# Substitutions in a nanobody against a RelE/ParE family toxin

The target was a type II toxin-antitoxin system RelE/ParE family toxin from a Candidatus Woesearchaeota archaeon.

Target sequence: MYAVFRTEKFDKELIKQFSKEEQRRVENFEKKQLAENPHVGDPLGHMFFREKKVGGKRVYFLIYDDVRAVLMVAVSDKKAQQETIDEIKGRLEDYHEIVKESIKQHGEYGHP

Starting nanobody, numbered sequentially along the chain: QVQLQESGGGLVQAGGSLRLSCAASGSIAGIEYLGWYRQAPGKQRELVAVIVFSRIKYADSVKGRFTISRDNAKNTVYLQMDSLRPEDTAVYYCNARPLLAGRGDYWGQGTQVTVSS

Modelled complex:
């Protein structure tokens, strides 16, 4: 089972850009799909970097099998899709390192 | 929860230097955004310097004079301020934003920097 996290940016932009219905769909996707098997959605040049369409918008997530975590990193509409993908690709190592450090700090909490 | 405490402010003559410190009560290793802001009397709070992931950015007004750094082992963020000018006079605030949602946005209480001409 994977721990599913959101960045602060993802959380704020989801609330701002998505309807409450769309927000519930994203939450269900996180809890019912990503937590159990995160290797879903459309790969974006790396098998660990995926997108999922929700109501004509997109959510982007990174799969970290080494620490059994998923990070929800960004949202976009179709117009901003490529720009968003490029920005995330420029920070892949930064995201991974910070997730590993965040889990390490919660080591006593993240056991069983 | 992280609590931030700034220190190192004071009165200094133009052309002088100060080093600000921001001590954190918890680990800062997993924090995406560590920064210094300042607020002069009657003005809005403005960005001075920030570490975003492993990258550093400065406001144009301080480039080449100020240096931000972090020491994760000491849970401390620094702002080295050189070649100080009277327009640098402000309350300086430390800011930390964790990567993960729901962790809040942390601010120190501020430290006064006064640069006399």
């Amino acid at each position: 089972m994977y721990a599913v996290f959101r960045t602060e940016k993802f959380d704020k932009e989801l609330i701002k850009q998505f309807s409450k219905e769309e927000q519930r769909r994203v939450e269900n996707f996180e809890k019912k799909q990503l937590a159990e098997n995160p290797h879903v959605g459309d790969p974006l040049g790396h098998m660990f970097f995926r997108e999922k369409k929700v109501g004509g918008k997109r959510v982007y997530f990174l799969i970290y099998d080494d620490v059994r975590a998923v990070l929800m990193v960004a949202v976009s509409d179709k117009k901003a899709q490529q720009e968003t993908i490029d920005e995330i690709k420029g920070r892949l190592e930064d995201y991974h390192e910070i997730v590993k450090e965040s889990i390490k700090q919660h080591g006593e909490y993240g056991h069983p | 929860q992280v609590q931030l405490q700034e220190s190192g402010g004071g009165l200094v003559q133009a052309g002088g230097s100060l080093r600000l410190s921001c001590a954190a009560s918890g680990s800062i290793a997993g924090i995406e955004y560590l920064g210094w802001y300042r607020q002069a009397p009657g003005k809005q709070r403005e960005l001075v310097a920030v570490i975003v992931f492993s990258r550093i950015k400065y406001a144009d007004s301080v480039k080449g004079r100020f240096t931000i750094s972090r020491d994760n082992a000491k849970n401390t963020v620094y702002l080295q301020m050189d070649s100080l000018r009277p327009e640098d006079t402000a309350v300086y605030y430390c800011n930390a934003r964790p990567l993960l949602a729901g962790r809040g946005d942390y601010w120190g209480q501020g430290t006064q920097v006064t640069v006399s001409s």

All structures and binding outcomes here were computed, not measured.

## R103K

What R103K was predicted to do to binding was weaken it. The substitution kept a positive charge in CDR3, trading arginine's guanidinium for lysine's amine. Neither the starting nanobody nor the mutant could be placed reliably on the toxin, so no contacts explained the difference. The starting design remained the parent.

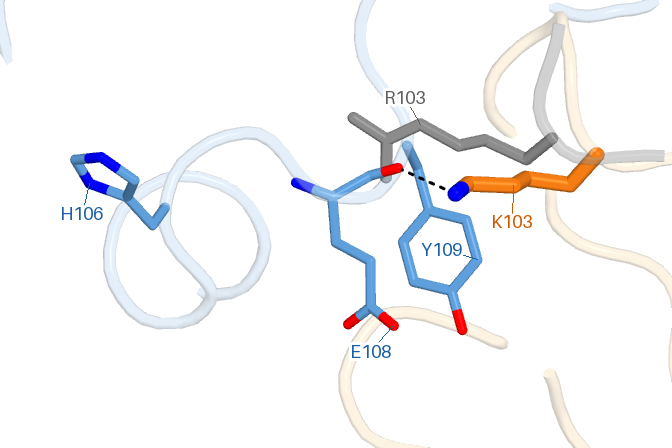
R103K near target His106, Glu108 and Tyr109, with the old side chain in gray, the new one in orange and target residues in blue. Dashes in these pictures mark polar contacts in a single prediction; the text goes by what most predictions agree on, which may be fewer bonds.

## V52Y

Versus the parent, the V52Y mutant was predicted to be the stronger binder. Where the parent had lacked a dependable pose, the new CDR2 tyrosine now grazed the toxin's Arg91. So light a touch hardly explained the gain, and the larger ring may instead have helped shape the loop. V52Y became the parent.

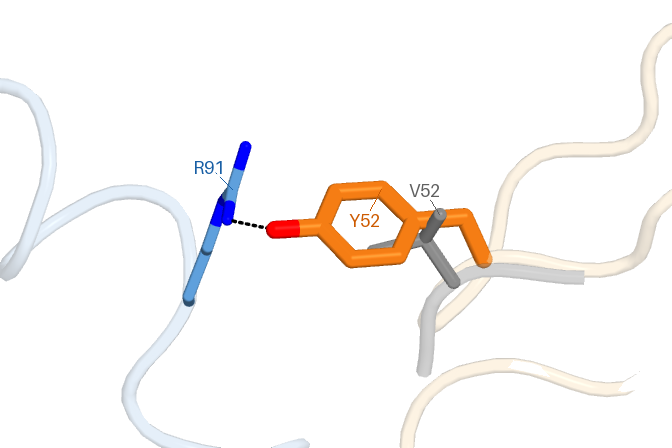
V52Y beside target Arg91.

## G30V/R103W

For G30V/R103W, predicted affinity was far higher than the parent's. In CDR1, Gly30 had only brushed the toxin's Ile98, Glu101 and Ser102. Valine packed against Glu101, Ser102 and Gln105 on that helix, and against Tyr109 just beyond it.

In CDR3, Arg103 had packed against and hydrogen-bonded to target His106. Tryptophan lay against target Ser102 and Tyr109 instead, and made a backbone-to-backbone hydrogen bond with Gly110. The nanobody's framework joined in too: Val2 packed on target Glu108 and Tyr109 and formed a backbone hydrogen bond with Glu108.

Added nonpolar surface around the end of the helix probably helped, though the credit could not be divided between the substitutions. Both were carried forward.

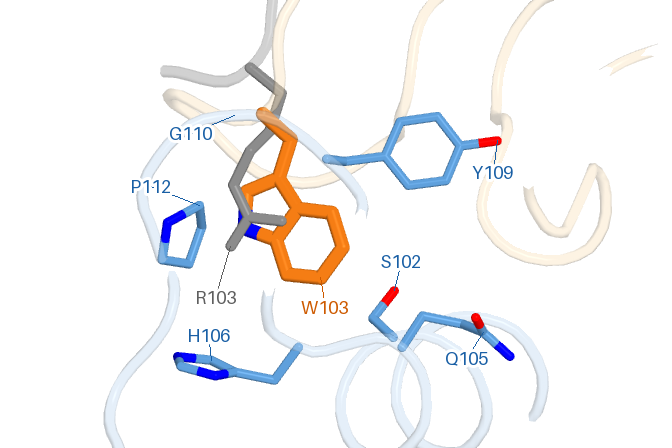
R103W with target Ser102, Gln105, His106, Tyr109, Gly110 and Pro112.

## Y52D

Y52D was predicted to weaken binding greatly. Aspartate replaced the tyrosine's glancing contact with a salt bridge to target Arg91, but the nanobody's Val2 lost its hold on target Glu108 and Tyr109. An exposed salt bridge competes with water and often earns little, and this one apparently could not make up for losses elsewhere. Tyr52 stayed.

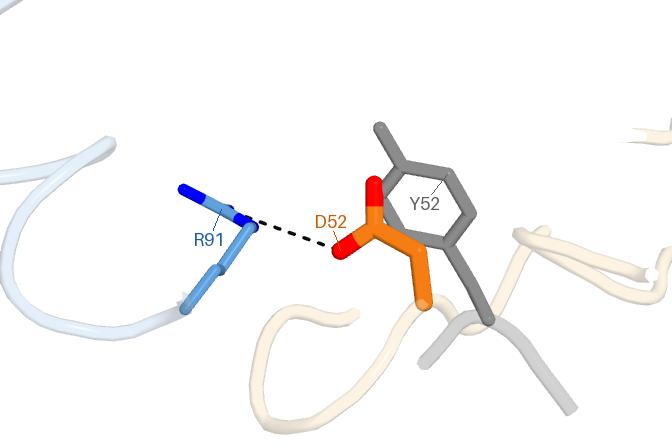
Y52D beside target Arg91.

## F53I

Next to the parent, F53I was expected to be a much weaker binder. Phe53, in CDR2, had rested on Arg91, Asp94, Tyr95 and Ile98 of the toxin's helix. Isoleucine kept Arg91 and Asp94 but missed the more hydrophobic Tyr95 and Ile98, suggesting that the ring's reach mattered. The nanobody's Val2 contacts also vanished, and its Arg97 came close to the like-charged target Lys12. The substitution was dropped.

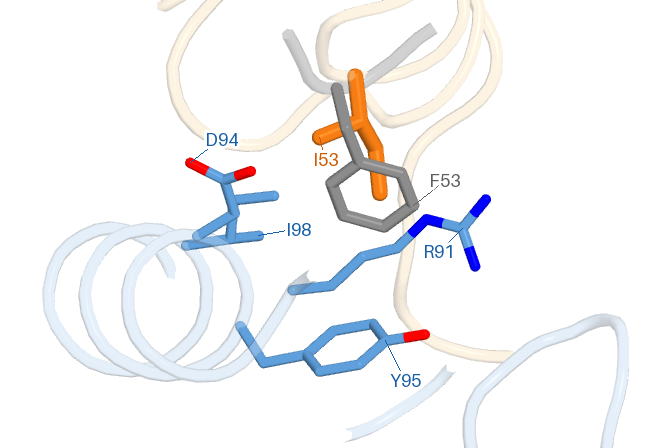
F53I against target Arg91, Asp94, Tyr95 and Ile98.

## A101Y/W103L

Predicted affinity for A101Y/W103L fell far below the parent's, and the mutant had no reliable pose. In the parent's CDR3, Ala101 had packed on target Arg6 and Asp11 while its backbone hydrogen-bonded to that of Arg6, in a strand of the toxin. Tyrosine may have crowded this close approach, or leucine may have covered target Ser102 and Tyr109 less well than Trp103 had. Neither substitution was kept.

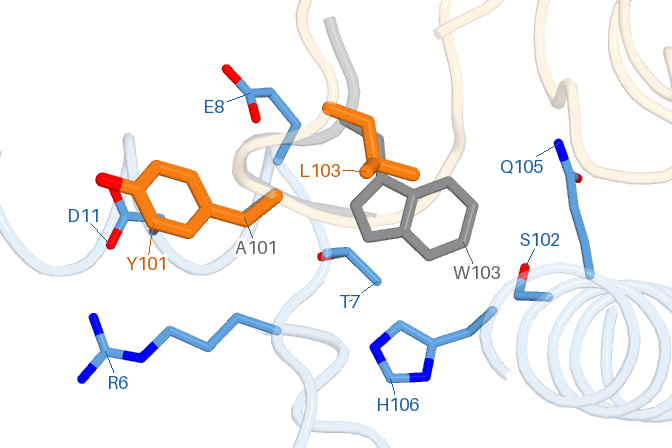
A101Y/W103L with target Arg6, Thr7, Glu8, Asp11, Ser102, Gln105 and His106.

## G102R

The predicted effect of G102R was to weaken binding sharply. The backbone of Gly102, in CDR3, had hydrogen-bonded to target Glu8. Arginine might seem a natural partner for a glutamate, yet the mutant could not be positioned with confidence. Glycine can adopt backbone angles that strain other residues, and the loop may have relied on that. The parent was unchanged.

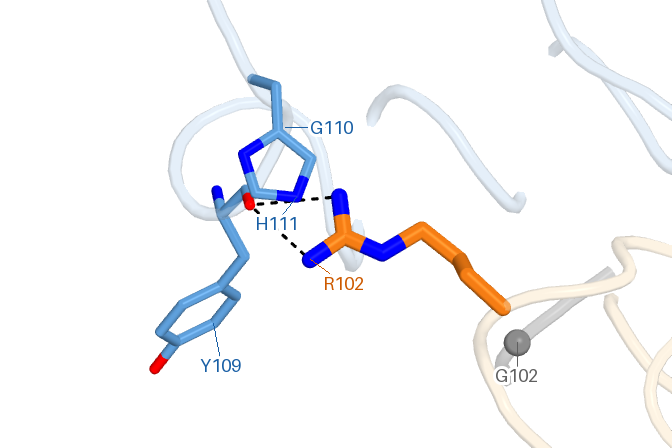
G102R with target Tyr109, Gly110 and His111.

## P98S/W103R

Against the parent, P98S/W103R was modelled as by far the weaker binder, with no trustworthy pose. Pro98 and Trp103, both in CDR3, had each packed on target Tyr109. The mutant replaced their rings with polar side chains and removed proline's restraint on the backbone. Either loss could have been responsible, and the pair was discarded.

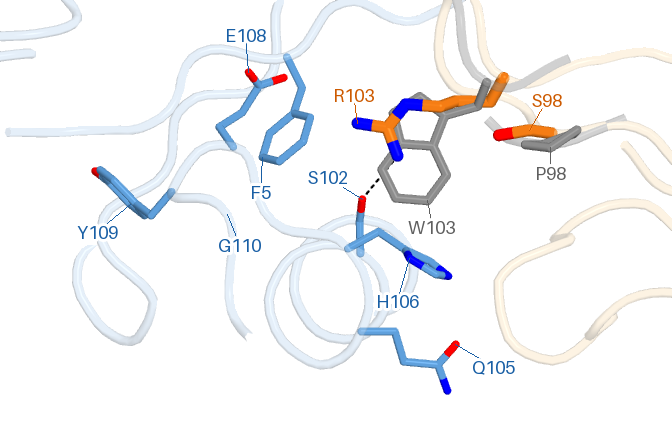
P98S/W103R with target Phe5, Ser102, Gln105, His106, Glu108, Tyr109 and Gly110.

## P98G

With P98G alone, computed affinity was again far lower than the parent's, and the pose became uncertain. Losing the proline was therefore costly even with Trp103 in place. Glycine offered no side chain to target Tyr109 and, like serine, would leave CDR3 floppier. Pro98 was retained.

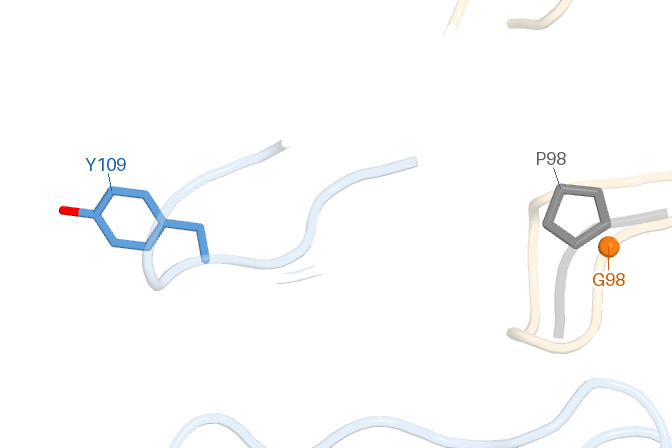
P98G beside target Tyr109.

## F53M/G102R

F53M/G102R was predicted to weaken binding severely, and no convincing complex emerged. Methionine put a flexible chain where the Phe53 ring had covered the toxin's helix from Arg91 to Ile98. Since G102R had already caused a large drop alone, this mutant revealed little about methionine. Neither went forward.

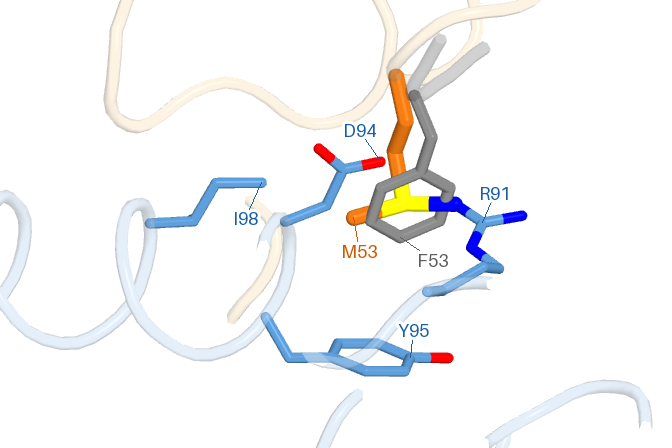
F53M against target Arg91, Asp94, Tyr95 and Ile98.

## V30L

Versus the parent, V30L was expected to be a far weaker binder. Val30 had sat among target Glu101, Ser102, Gln105 and Tyr109, whereas the leucine mutant found no dependable pose. Leucine is just one carbon larger but branches farther from the backbone, so this site seemed to need a compact shape as well as hydrophobicity. Valine stayed.

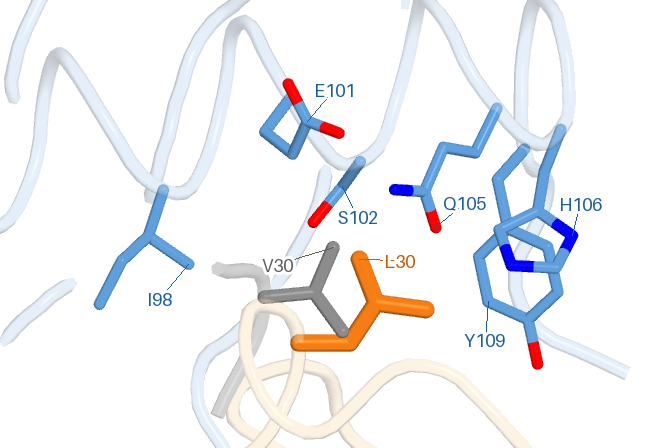
V30L among target Ile98, Glu101, Ser102, Gln105, His106 and Tyr109.

## S27A

The S27A mutant's predicted affinity was far below the parent's. Ser27, in CDR1, had hydrogen-bonded to target Glu101, packed on Glu101 and Gln105, and used its backbone to hydrogen-bond to Tyr109. Alanine removed only the hydroxyl, yet the pose was no longer reliable. That pointed to the bond with the glutamate as an important anchor, and serine was kept.

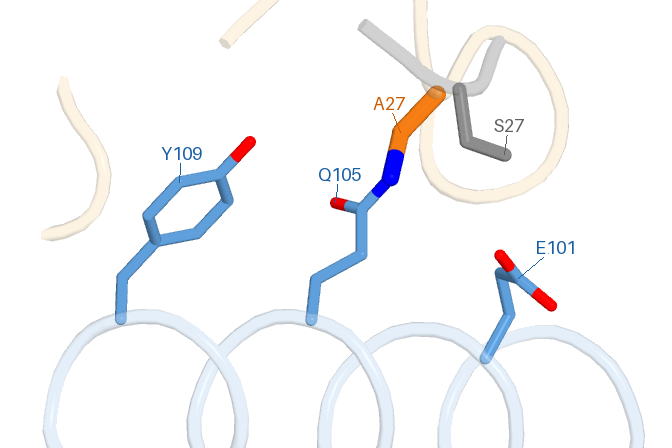
S27A with target Glu101, Gln105 and Tyr109.

## S27M/F53Y

What S27M/F53Y did to predicted binding was weaken it greatly, leaving the nanobody's placement unclear. Methionine could not replace the serine's hydrogen bond to target Glu101, while tyrosine added a hydroxyl to the ring that had packed on target Tyr95 and Ile98. Given the S27A result, losing serine could have been enough, so the tyrosine's effect remained unknown. The parent stood.

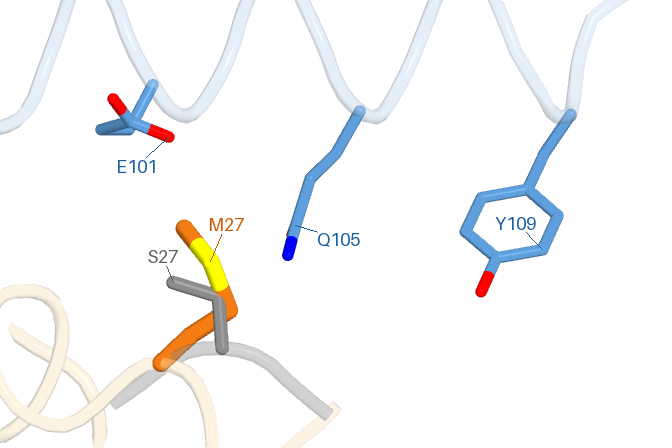
S27M with target Glu101, Gln105 and Tyr109.

## A29L

Compared with the parent, A29L was modelled as a much weaker binder. Both alanine and leucine packed on target Glu101 from CDR1, so the extra bulk found no new partner. Meanwhile the nanobody's Val2 lost its contacts with target Glu108 and Tyr109, perhaps because leucine nudged the binder out of position. Ala29 was retained.

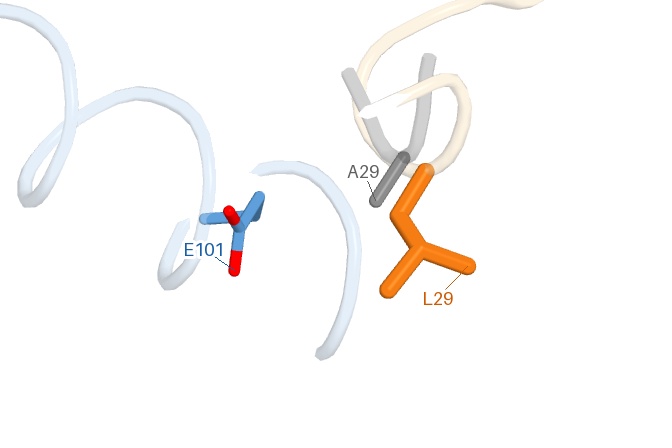
A29L beside target Glu101.

## S27R/Y52W

For S27R/Y52W, expected affinity was far lower than the parent's, and no pose could be trusted. Arginine could in principle pair with target Glu101, but it is much longer than the serine that had bonded there. Tryptophan enlarged a side chain that had only skimmed target Arg91. The result fitted a need for serine at position 27, without separating the two effects. Both substitutions were dropped.

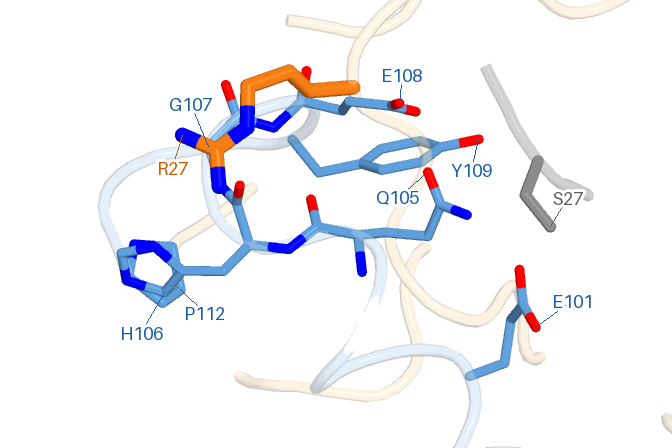
S27R, laid onto the parent's pose, with target Glu101, Gln105, His106, Gly107, Glu108, Tyr109 and Pro112.

## G102N

G102N was predicted to weaken binding substantially, again without a reliable pose. Asparagine is uncharged, smaller than arginine and fairly tolerant of glycine-like backbone angles. That it also fared badly suggested the loop had little room for a side chain where it hydrogen-bonded to target Glu8. Gly102 stayed.

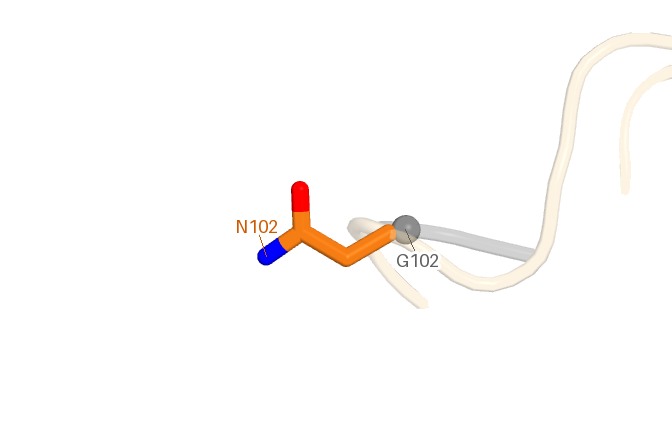
Close-up of G102N, with no target residue near enough to be drawn.

## I31F

Versus the parent, I31F was predicted to be the stronger binder. Isoleucine and phenylalanine both packed on target Tyr109 from CDR1, but the aromatic ring may have matched the tyrosine's better. The contacts alone did not explain the gain, since the nanobody's Pro98 no longer packed on target Tyr109 and its Trp103 lost the backbone bond to target Gly110. I31F was kept.

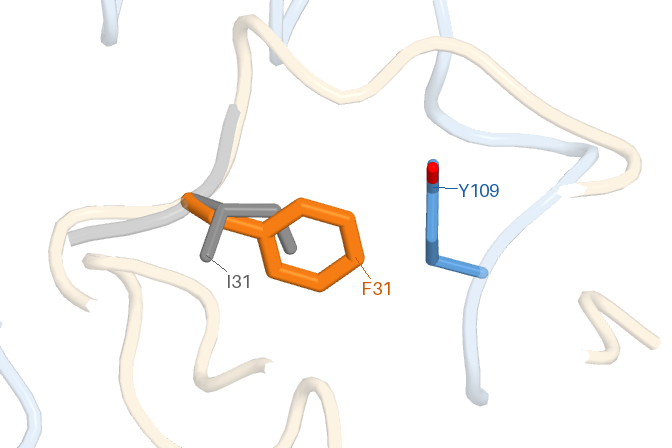
I31F against target Tyr109.

## The G30V/I31F/V52Y/R103W nanobody

The best design overall carried G30V/I31F/V52Y/R103W. It had a confidently modelled interface and far stronger predicted binding than the starting nanobody.

Final sequence: QVQLQESGGGLVQAGGSLRLSCAASGSIAVFEYLGWYRQAPGKQRELVAVIYFSRIKYADSVKGRFTISRDNAKNTVYLQMDSLRPEDTAVYYCNARPLLAGWGDYWGQGTQVTVSS

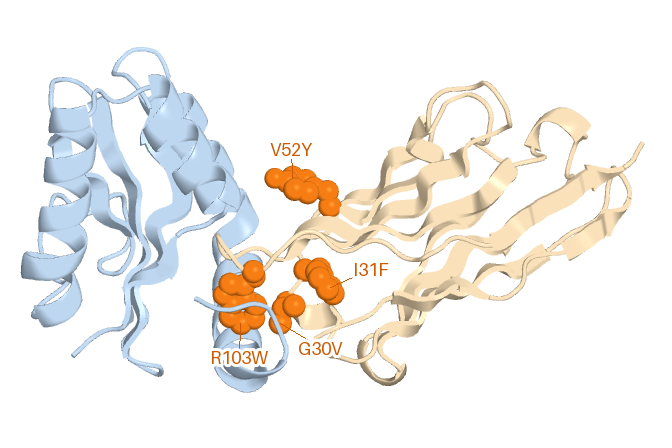
The final complex, with the target in pale blue, the nanobody in pale orange and the side chains that differ from the start as orange spheres.

## What this target wants from a binder

The predictions favored a binder that followed the toxin's helix from Arg91 to Glu108 and surrounded Tyr109 with nonpolar and aromatic groups. The nanobody's Val2, Val30, Phe31, Trp103 and Tyr106 all packed on that tyrosine, with Trp103 also covering target Ser102 and His106.

Along the helix, the preferred nanobody residues were a hydrogen-bonding serine at 27 and a small alanine at 29, both facing target Glu101, a compact valine at 30, and phenylalanine at 53 reaching target Tyr95 and Ile98. Tyrosine was favored at 52, although it made no clear contact in the final model.

In CDR3, Leu99 and Leu100, which were never varied, bridged the helix and the toxin's N-terminal segment. Leu99, Ala101 and Gly102 used their backbones to hydrogen-bond with target Arg6 or Glu8. The predictions favored keeping this stretch intact, with glycine at 102 and proline at 98, the latter probably for loop shape.

The nanobody changes to avoid, by these predictions, were leucine at 29 or 30, loss of the Ser27 hydroxyl, isoleucine at 53, a side chain at 102, a flexible residue at 98, and trading Tyr52 for a salt bridge. Close fit appeared to count for more here than added bulk or charge.